Mutating a nanobody against a STAS domain-containing protein

The target was a STAS domain-containing protein from Alteromonadales. Its site was a mostly helical surface where leucines and valines lay among serines and positively charged side chains.

Target sequence: MINLANAQAHKIVSLPNDFSGFAVDGFKDEFEGLVDTDTDFIILDFSKTEFIDSSGIGAVVFLYKRIEKKSHKLSLLNVTGQPFKLMNLLRVDKTIPFIDSI

Starting nanobody sequence: EVQLVESGGGLVQPGGSLRLSCAASGFTFSEYVMSWVRQAPGKGLEWVADISQDGGEKYYVDSVKGRFTISRDNAKKSLYLQMNSLRAEDTAVYYCARLEFDEEEGELTVHRGQGTLVTVSS

Structure prediction before any mutation:
Amino acid sequence: MINLANAQAHKIVSLPNDFSGFAVDGFKDEFEGLVDTDTDFIILDFSKTEFIDSSGIGAVVFLYKRIEKKSHKLSLLNVTGQPFKLMNLLRVDKTIPFIDSI
Amino acid sequence: EVQLVESGGGLVQPGGSLRLSCAASGFTFSEYVMSWVRQAPGKGLEWVADISQDGGEKYYVDSVKGRFTISRDNAKKSLYLQMNSLRAEDTAVYYCARLEFDEEEGELTVHRGQGTLVTVSS
């Protein structure tokens, strides 16, 4: 059962299939908007994302730090495949929550 | 200070092979995930391959799977990239990179060397 506060406070952004180099640059403004939103719970949806590189991970990590400084929460939804493997190898999952449902 | 020195680049014909090396110093090499990244002329950086601290896990971008092999020798503090069946689109400056994620601060640091140029041309 989703509680009412969570249903009202989520902001979800779907990442593209390839979240590397040039794609990351294209999300710069959207990530800035997520930092500036009044929404307490921010979710990056990886369900379509099959590849991430260090620039993509850096962007996610940078977003995390800025959201946490505002006492908001960032979670990564549906991280699988190569994105999971690389982030787990770097131990990013020890800091940024990976979730499989909202 | 962290130092990463790439070598082994050069001019090679399509279908050829090259082996890149990276000499690391200034840190405990075996404690870090290492990577190869590349930058083609006029393009951004592209992640090529990653290798776990003990060498047991390896990951590749789709365009190089089956052709490139990342490896490491922790005793020699060296990272390698064996590149077979080279194609024109593999032409790039190749960089050795150390990835570090600080779990407590939530920060990712990428340290890379000066790079070595690989040119694939007939």

Residues were numbered sequentially along each chain, not by an antibody scheme. Every structure, and every gain, loss or lack of change, was a computational estimate rather than a measurement.

In the starting model, the nanobody's CDR1 and CDR2 lay against target Lys85, Leu86, Leu89 and Leu90, and its framework met target Phe51 and Asp53. CDR3 reached across target residues from Ser54 to Lys65 and from Leu90 to Thr95. Each variant was made from the best design so far, the incumbent, and compared with it. All mutations were in the nanobody.

Val110 to Met, in CDR3, was predicted to be neutral. The valine had only grazed target Ser54, and the longer methionine found no lasting partner. Elsewhere, nanobody Tyr59 lost contact with target Lys85, and nanobody Phe101 with target Leu90, at no evident cost. The starting design remained the incumbent.

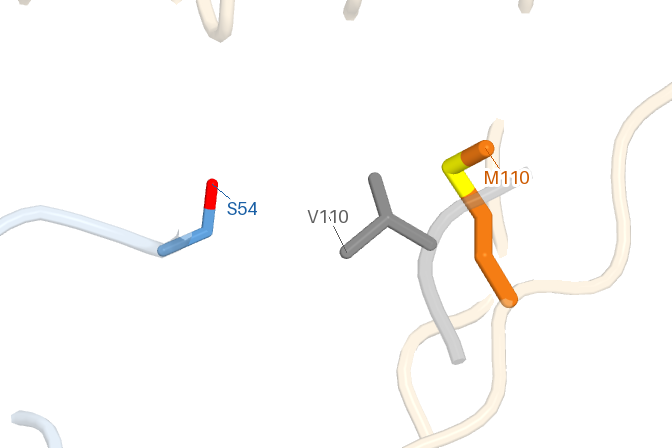
Val110 to Met near target Ser54, with the old side chain in gray, the new one in orange and the target in blue. Here and below, any dashes link polar atoms that lie close in one sampled model; the text follows the consensus of the predictions, so the two can differ.

Ser52 to Trp, in CDR2, was predicted to be deleterious. The tryptophan kept the serine's contact with target Leu89 and also reached target Lys85, but nanobody Val33 came away from target Leu90 and nanobody Asp50 from target Leu86. The bulky ring may have propped its neighbors off the leucines.

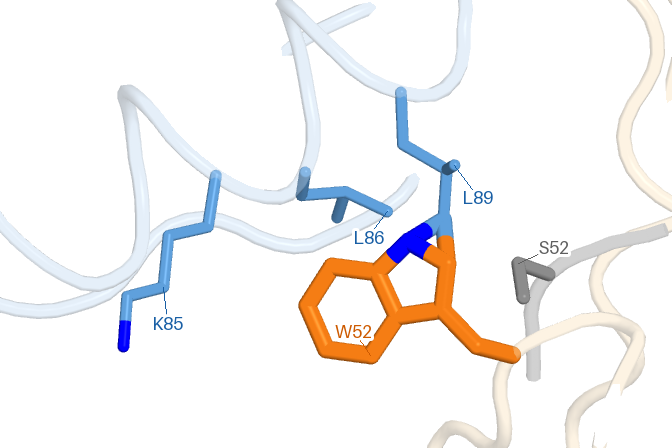
Ser52 to Trp, with target Lys85, Leu86 and Leu89.

At the adjacent CDR2 position, Gln53 to His had a deleterious predicted effect. Both side chains made only glancing contact with target Leu89, so the contacts did not explain the loss.

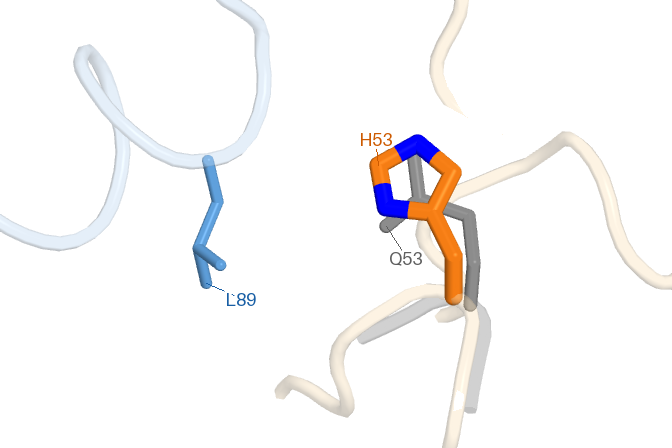
Gln53 to His beside target Leu89.

Tyr59 to Leu, also in CDR2, was predicted to be beneficial. The tyrosine had rested against target Lys85, whereas the leucine touched both Lys85 and Leu86. A branched aliphatic side chain probably fitted better against the lysine's hydrocarbon stem and the neighboring leucine. Nanobody Leu108 also gained contact with target Ser54. This variant became the incumbent.

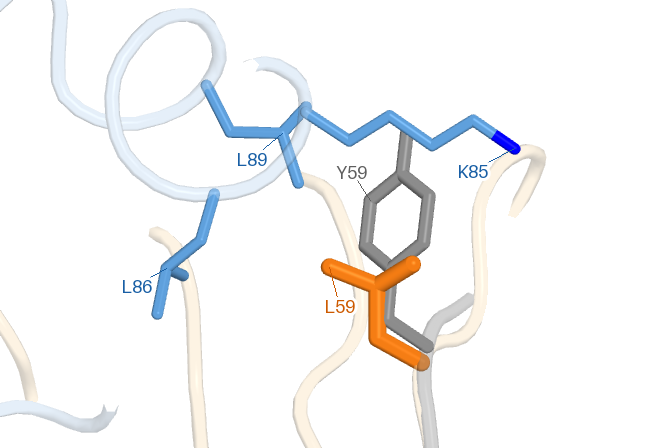
Tyr59 to Leu, with target Lys85, Leu86 and Leu89.

In CDR3, Leu108 to Ser was predicted to be strongly deleterious. The leucine had sat against target Ser54 and Ile57, and with serine the nanobody could not be placed reliably on the target. There were thus no trustworthy new contacts to read, but the small polar residue had plausibly removed a hydrophobic anchor.

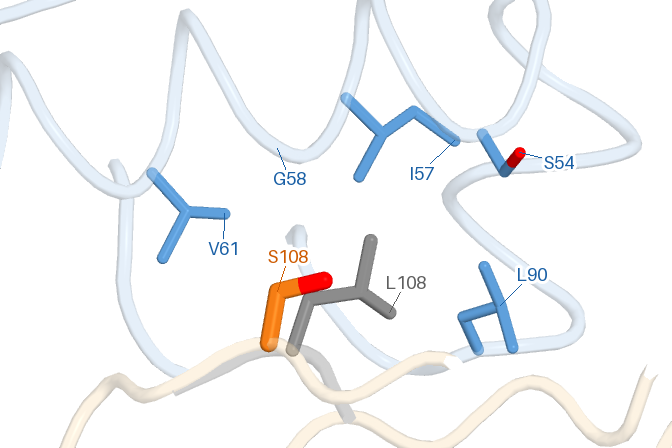
Leu108 to Ser, with target Ser54, Ile57, Gly58, Val61 and Leu90.

For Ser52 to Thr, in CDR2, the prediction was strongly deleterious. Threonine still touched target Leu89, but the surrounding interface rearranged. Nanobody Trp47 left target Phe51 for Ser54 and Ser55, nanobody Asp50 traded target Leu86 for a hydrogen bond to Ser54, and nanobody Val33 lost target Leu89. Together with the tryptophan result, this suggested little room at position 52, even for an added methyl group.

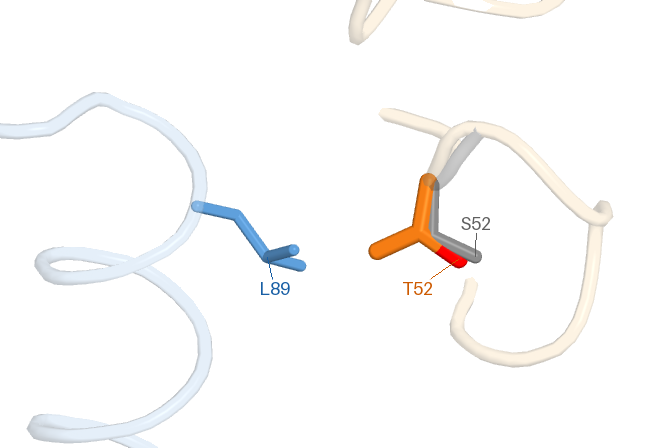
Ser52 to Thr near target Leu89, with the old binder laid onto the new pose.

Glu105 to Trp, in CDR3, was predicted to be deleterious. In the incumbent the glutamate only brushed target Lys65, while the tryptophan formed a hydrogen bond to that lysine through its backbone. The contacts gave no clear reason for the decline, although a large ring without a packing partner may have been a liability.

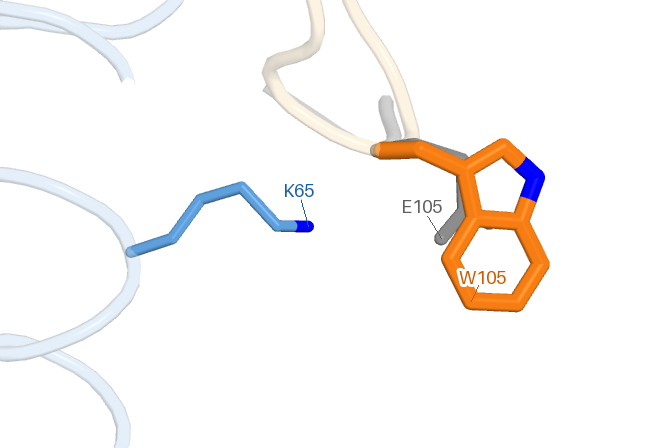
Glu105 to Trp beside target Lys65.

The next variant combined Glu103 to Ser with Val110 to Tyr, both in CDR3, and was predicted to be strongly deleterious. The glutamate had lain against target Arg91 and Lys94 and formed a salt bridge with the arginine. Serine kept only the backbone hydrogen bond to target Thr95. The tyrosine added a hydrogen bond to target Ser54, while nanobody Glu107 met target Lys65 and nanobody Leu59 lost target Lys85. Either the shortened side chain at 103 or the bulk at 110 could have been responsible.

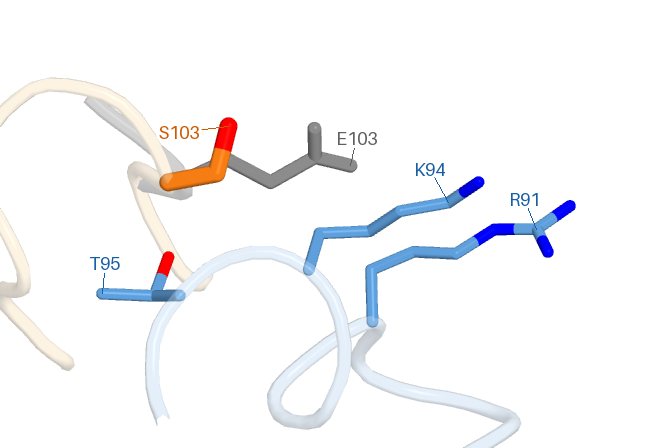
Glu103 to Ser, with target Arg91, Lys94 and Thr95.

Asp50 to Val, in CDR2, came out neutral in the prediction. Valine touched target Leu86 as aspartate had, and nanobody Glu107 gained contact with target Lys65. Removing a charge beside the leucine was apparently not enough to help. The incumbent still carried only Tyr59 to Leu.

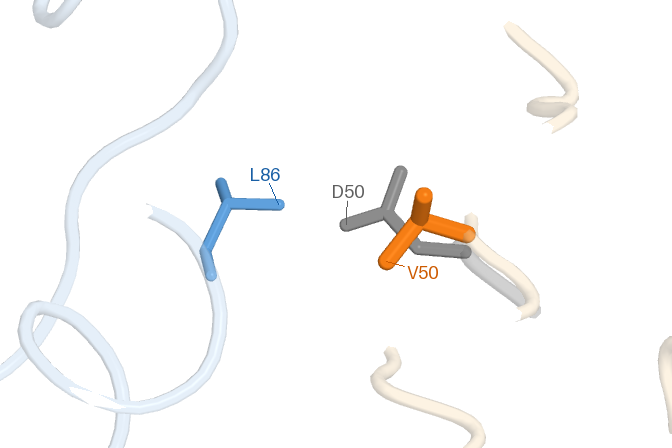
Asp50 to Val beside target Leu86.

Phe101 to Val and Glu103 to Tyr, made together in CDR3, were predicted to be deleterious. The phenylalanine had spanned target Val61, Leu90, Arg91, Val92 and Thr95, of which valine reached only Val61. The tyrosine settled against target Val61, Tyr64, Thr95 and Ile96, giving up the glutamate's salt bridge to Arg91, contact with Lys94 and backbone bond to Thr95. The new aromatic packing seemed not to repay these losses, though neither mutation could be blamed alone.

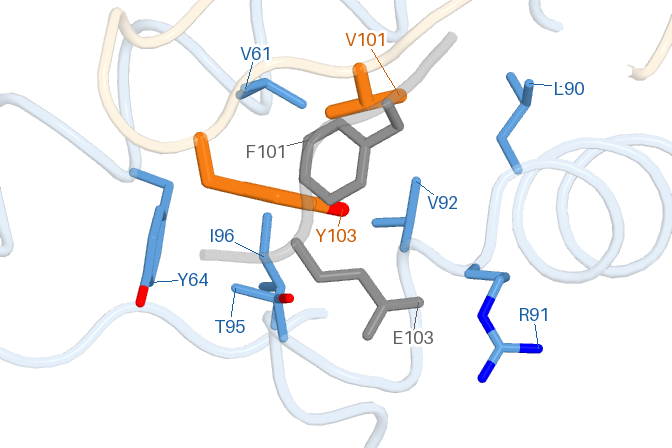
Phe101 to Val and Glu103 to Tyr near target Val61, Tyr64, Arg91 and Thr95, with the old binder laid onto the new pose.

Pairing Asp50 to Tyr in CDR2 with Val110 to Thr in CDR3 was predicted to be beneficial. The tyrosine retained contact with target Leu86 and extended to target Ser54, lying against it and hydrogen bonding to both its side chain and its backbone. The threonine had no stable contact, where valine had skimmed that serine. Nanobody Ser52, Phe101 and Leu108 lost contact with target Leu89, Leu90 and Ser54, respectively. The contacts pointed to the tyrosine, whose ring and hydroxyl could serve a nonpolar and a polar partner at once, but this variant did not isolate it. Both mutations were carried forward.

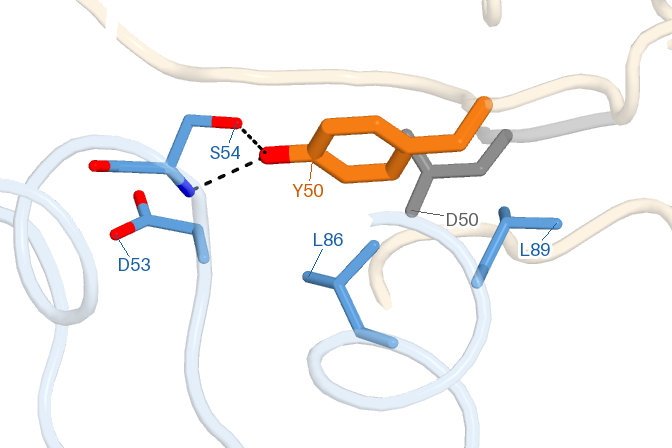
Asp50 to Tyr, with target Asp53, Ser54, Leu86 and Leu89.

Phe101 to Leu, in CDR3, was predicted to be neutral. Leucine held on to target Val61 and Val92 but not Arg91 or Thr95. Nanobody Glu103 left target Arg91 and Lys94, losing its salt bridge, and gained packing and a hydrogen bond with target Thr95, while nanobody Tyr50 picked up target Leu89. A fairly large hydrophobic side chain thus seemed sufficient at 101. The incumbent kept phenylalanine.

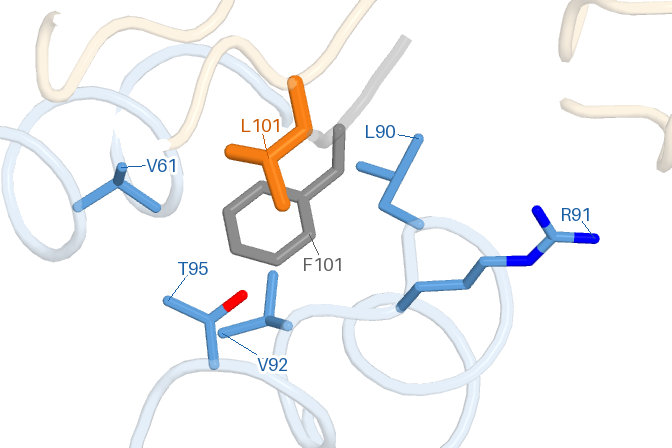
Phe101 to Leu, with target Val61, Leu90, Arg91, Val92 and Thr95.

Gly106 to Ile, further along CDR3, had a beneficial predicted effect. Lacking a side chain, glycine had only skirted target Val61, Tyr64, Lys65 and Thr95. Isoleucine pressed against Tyr64 and Lys65, and nanobody Leu108 gained contact with target Ser54 and Gly58. The added packing apparently outweighed nanobody Glu103 losing target Arg91 and Lys94, salt bridge included. This variant became the incumbent.

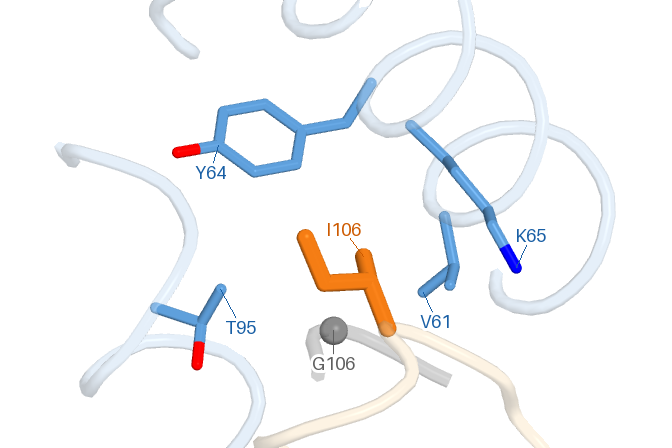
Gly106 to Ile, with target Val61, Tyr64, Lys65 and Thr95.

In CDR2, Glu57 to Asn was predicted to be neutral and was not kept. The glutamate had been at the fringe of target Lys85 and Leu89, and the asparagine merely grazed Leu89. The negative charge seemed to contribute little despite the nearby lysine.

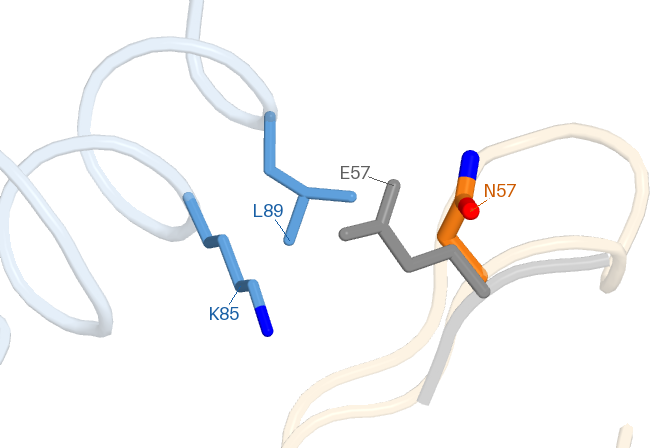
Glu57 to Asn, with target Lys85 and Leu89.

The prediction for Glu105 to Ser, in CDR3, was neutral, and the incumbent stood. Both residues formed a hydrogen bond to target Lys65 through their backbone, which needs no particular side chain. This suggested that the earlier tryptophan had suffered more from its bulk than from the missing charge, although it was made in a different incumbent.

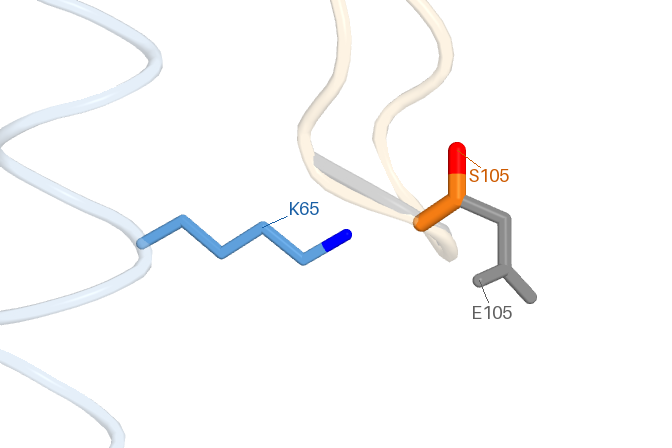
Glu105 to Ser beside target Lys65.

Tyr50 to Asp in CDR2, together with Ile106 to Val in CDR3, was predicted to be deleterious. Aspartate kept target Leu86 but lost the packing and hydrogen bonds at target Ser54. Valine preserved the contacts with target Tyr64 and Lys65 and added Thr95. Nanobody Ser52 and Phe101 regained target Leu89 and Leu90, respectively, and nanobody Glu57 formed a salt bridge with target Lys85. Losing the tyrosine was the likelier cause, but the valine was not tested alone.

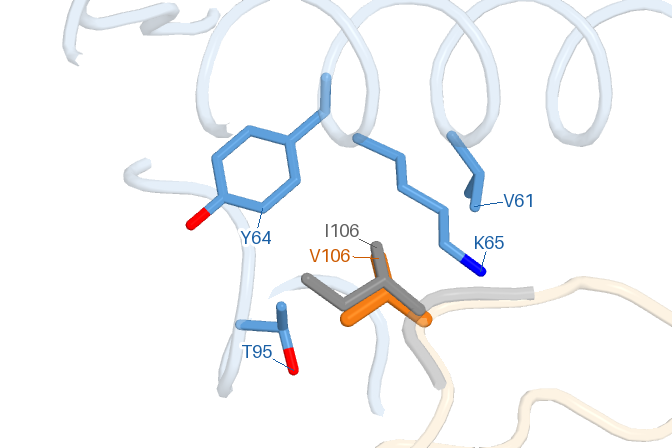
Ile106 to Val, with target Val61, Tyr64, Lys65 and Thr95.

Tyr50 to Glu, as a single mutation, was predicted to be strongly deleterious. Glutamate touched target Leu86 but made none of the tyrosine's interactions with target Ser54. Nanobody Trp47 moved from that serine to target Phe51, while nanobody Leu99 came against the serine. This supported a role for the tyrosine, although placing a carboxylate beside a leucine may have carried its own penalty.

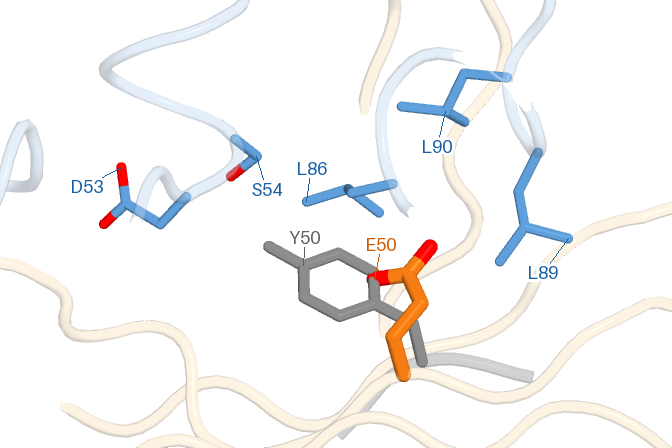
Tyr50 to Glu, with target Asp53, Ser54, Leu86, Leu89 and Leu90.

The best design overall carried Asp50 to Tyr, Tyr59 to Leu, Gly106 to Ile and Val110 to Thr. Together these were predicted to be strongly beneficial relative to the start, and the interface was modelled with confidence.

Final nanobody sequence: EVQLVESGGGLVQPGGSLRLSCAASGFTFSEYVMSWVRQAPGKGLEWVAYISQDGGEKLYVDSVKGRFTISRDNAKKSLYLQMNSLRAEDTAVYYCARLEFDEEEIELTTHRGQGTLVTVSS

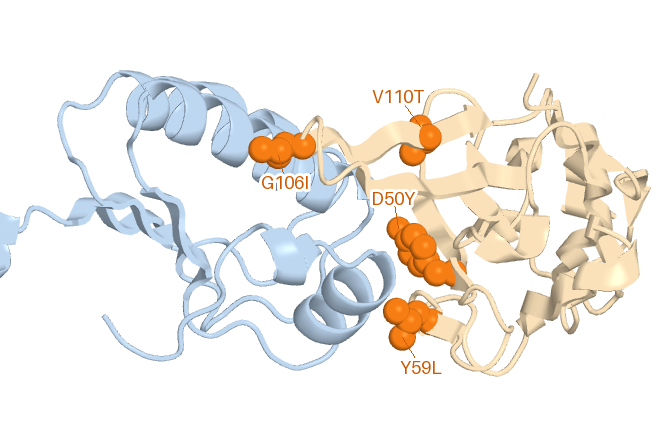
The whole final complex, with the target in pale blue, the nanobody in pale orange and the side chains that differ from the start as orange spheres.

Against this target, the predictions favored a binder that covered the helices with well-fitted hydrophobic side chains and offered hydrogen bonds to target Ser54. In CDR2, that meant tyrosine at 50, bridging target Ser54 and Leu86, and leucine at 59 against target Lys85 and Leu86. In CDR3, it meant phenylalanine or leucine at 101 against target Val61 and Val92, a branched hydrophobic residue such as isoleucine at 106 against target Tyr64 and Lys65, and leucine at 108 over target Ser54, Ile57 and Gly58. Nanobody Val33, Trp47, Val61 and Leu99 supplied further packing, and nanobody Glu107 a salt bridge to target Lys65, but none of these was varied.

Charge appeared dispensable at nanobody positions 57 and 105, and the best design did without the salt bridge to target Arg91. The predictions argued against enlarging nanobody Ser52, and against an acidic residue at 50, histidine at 53, tryptophan at 105 or a small polar residue at 108. They also disfavored serine at 103 paired with tyrosine at 110, and valine at 101 paired with tyrosine at 103.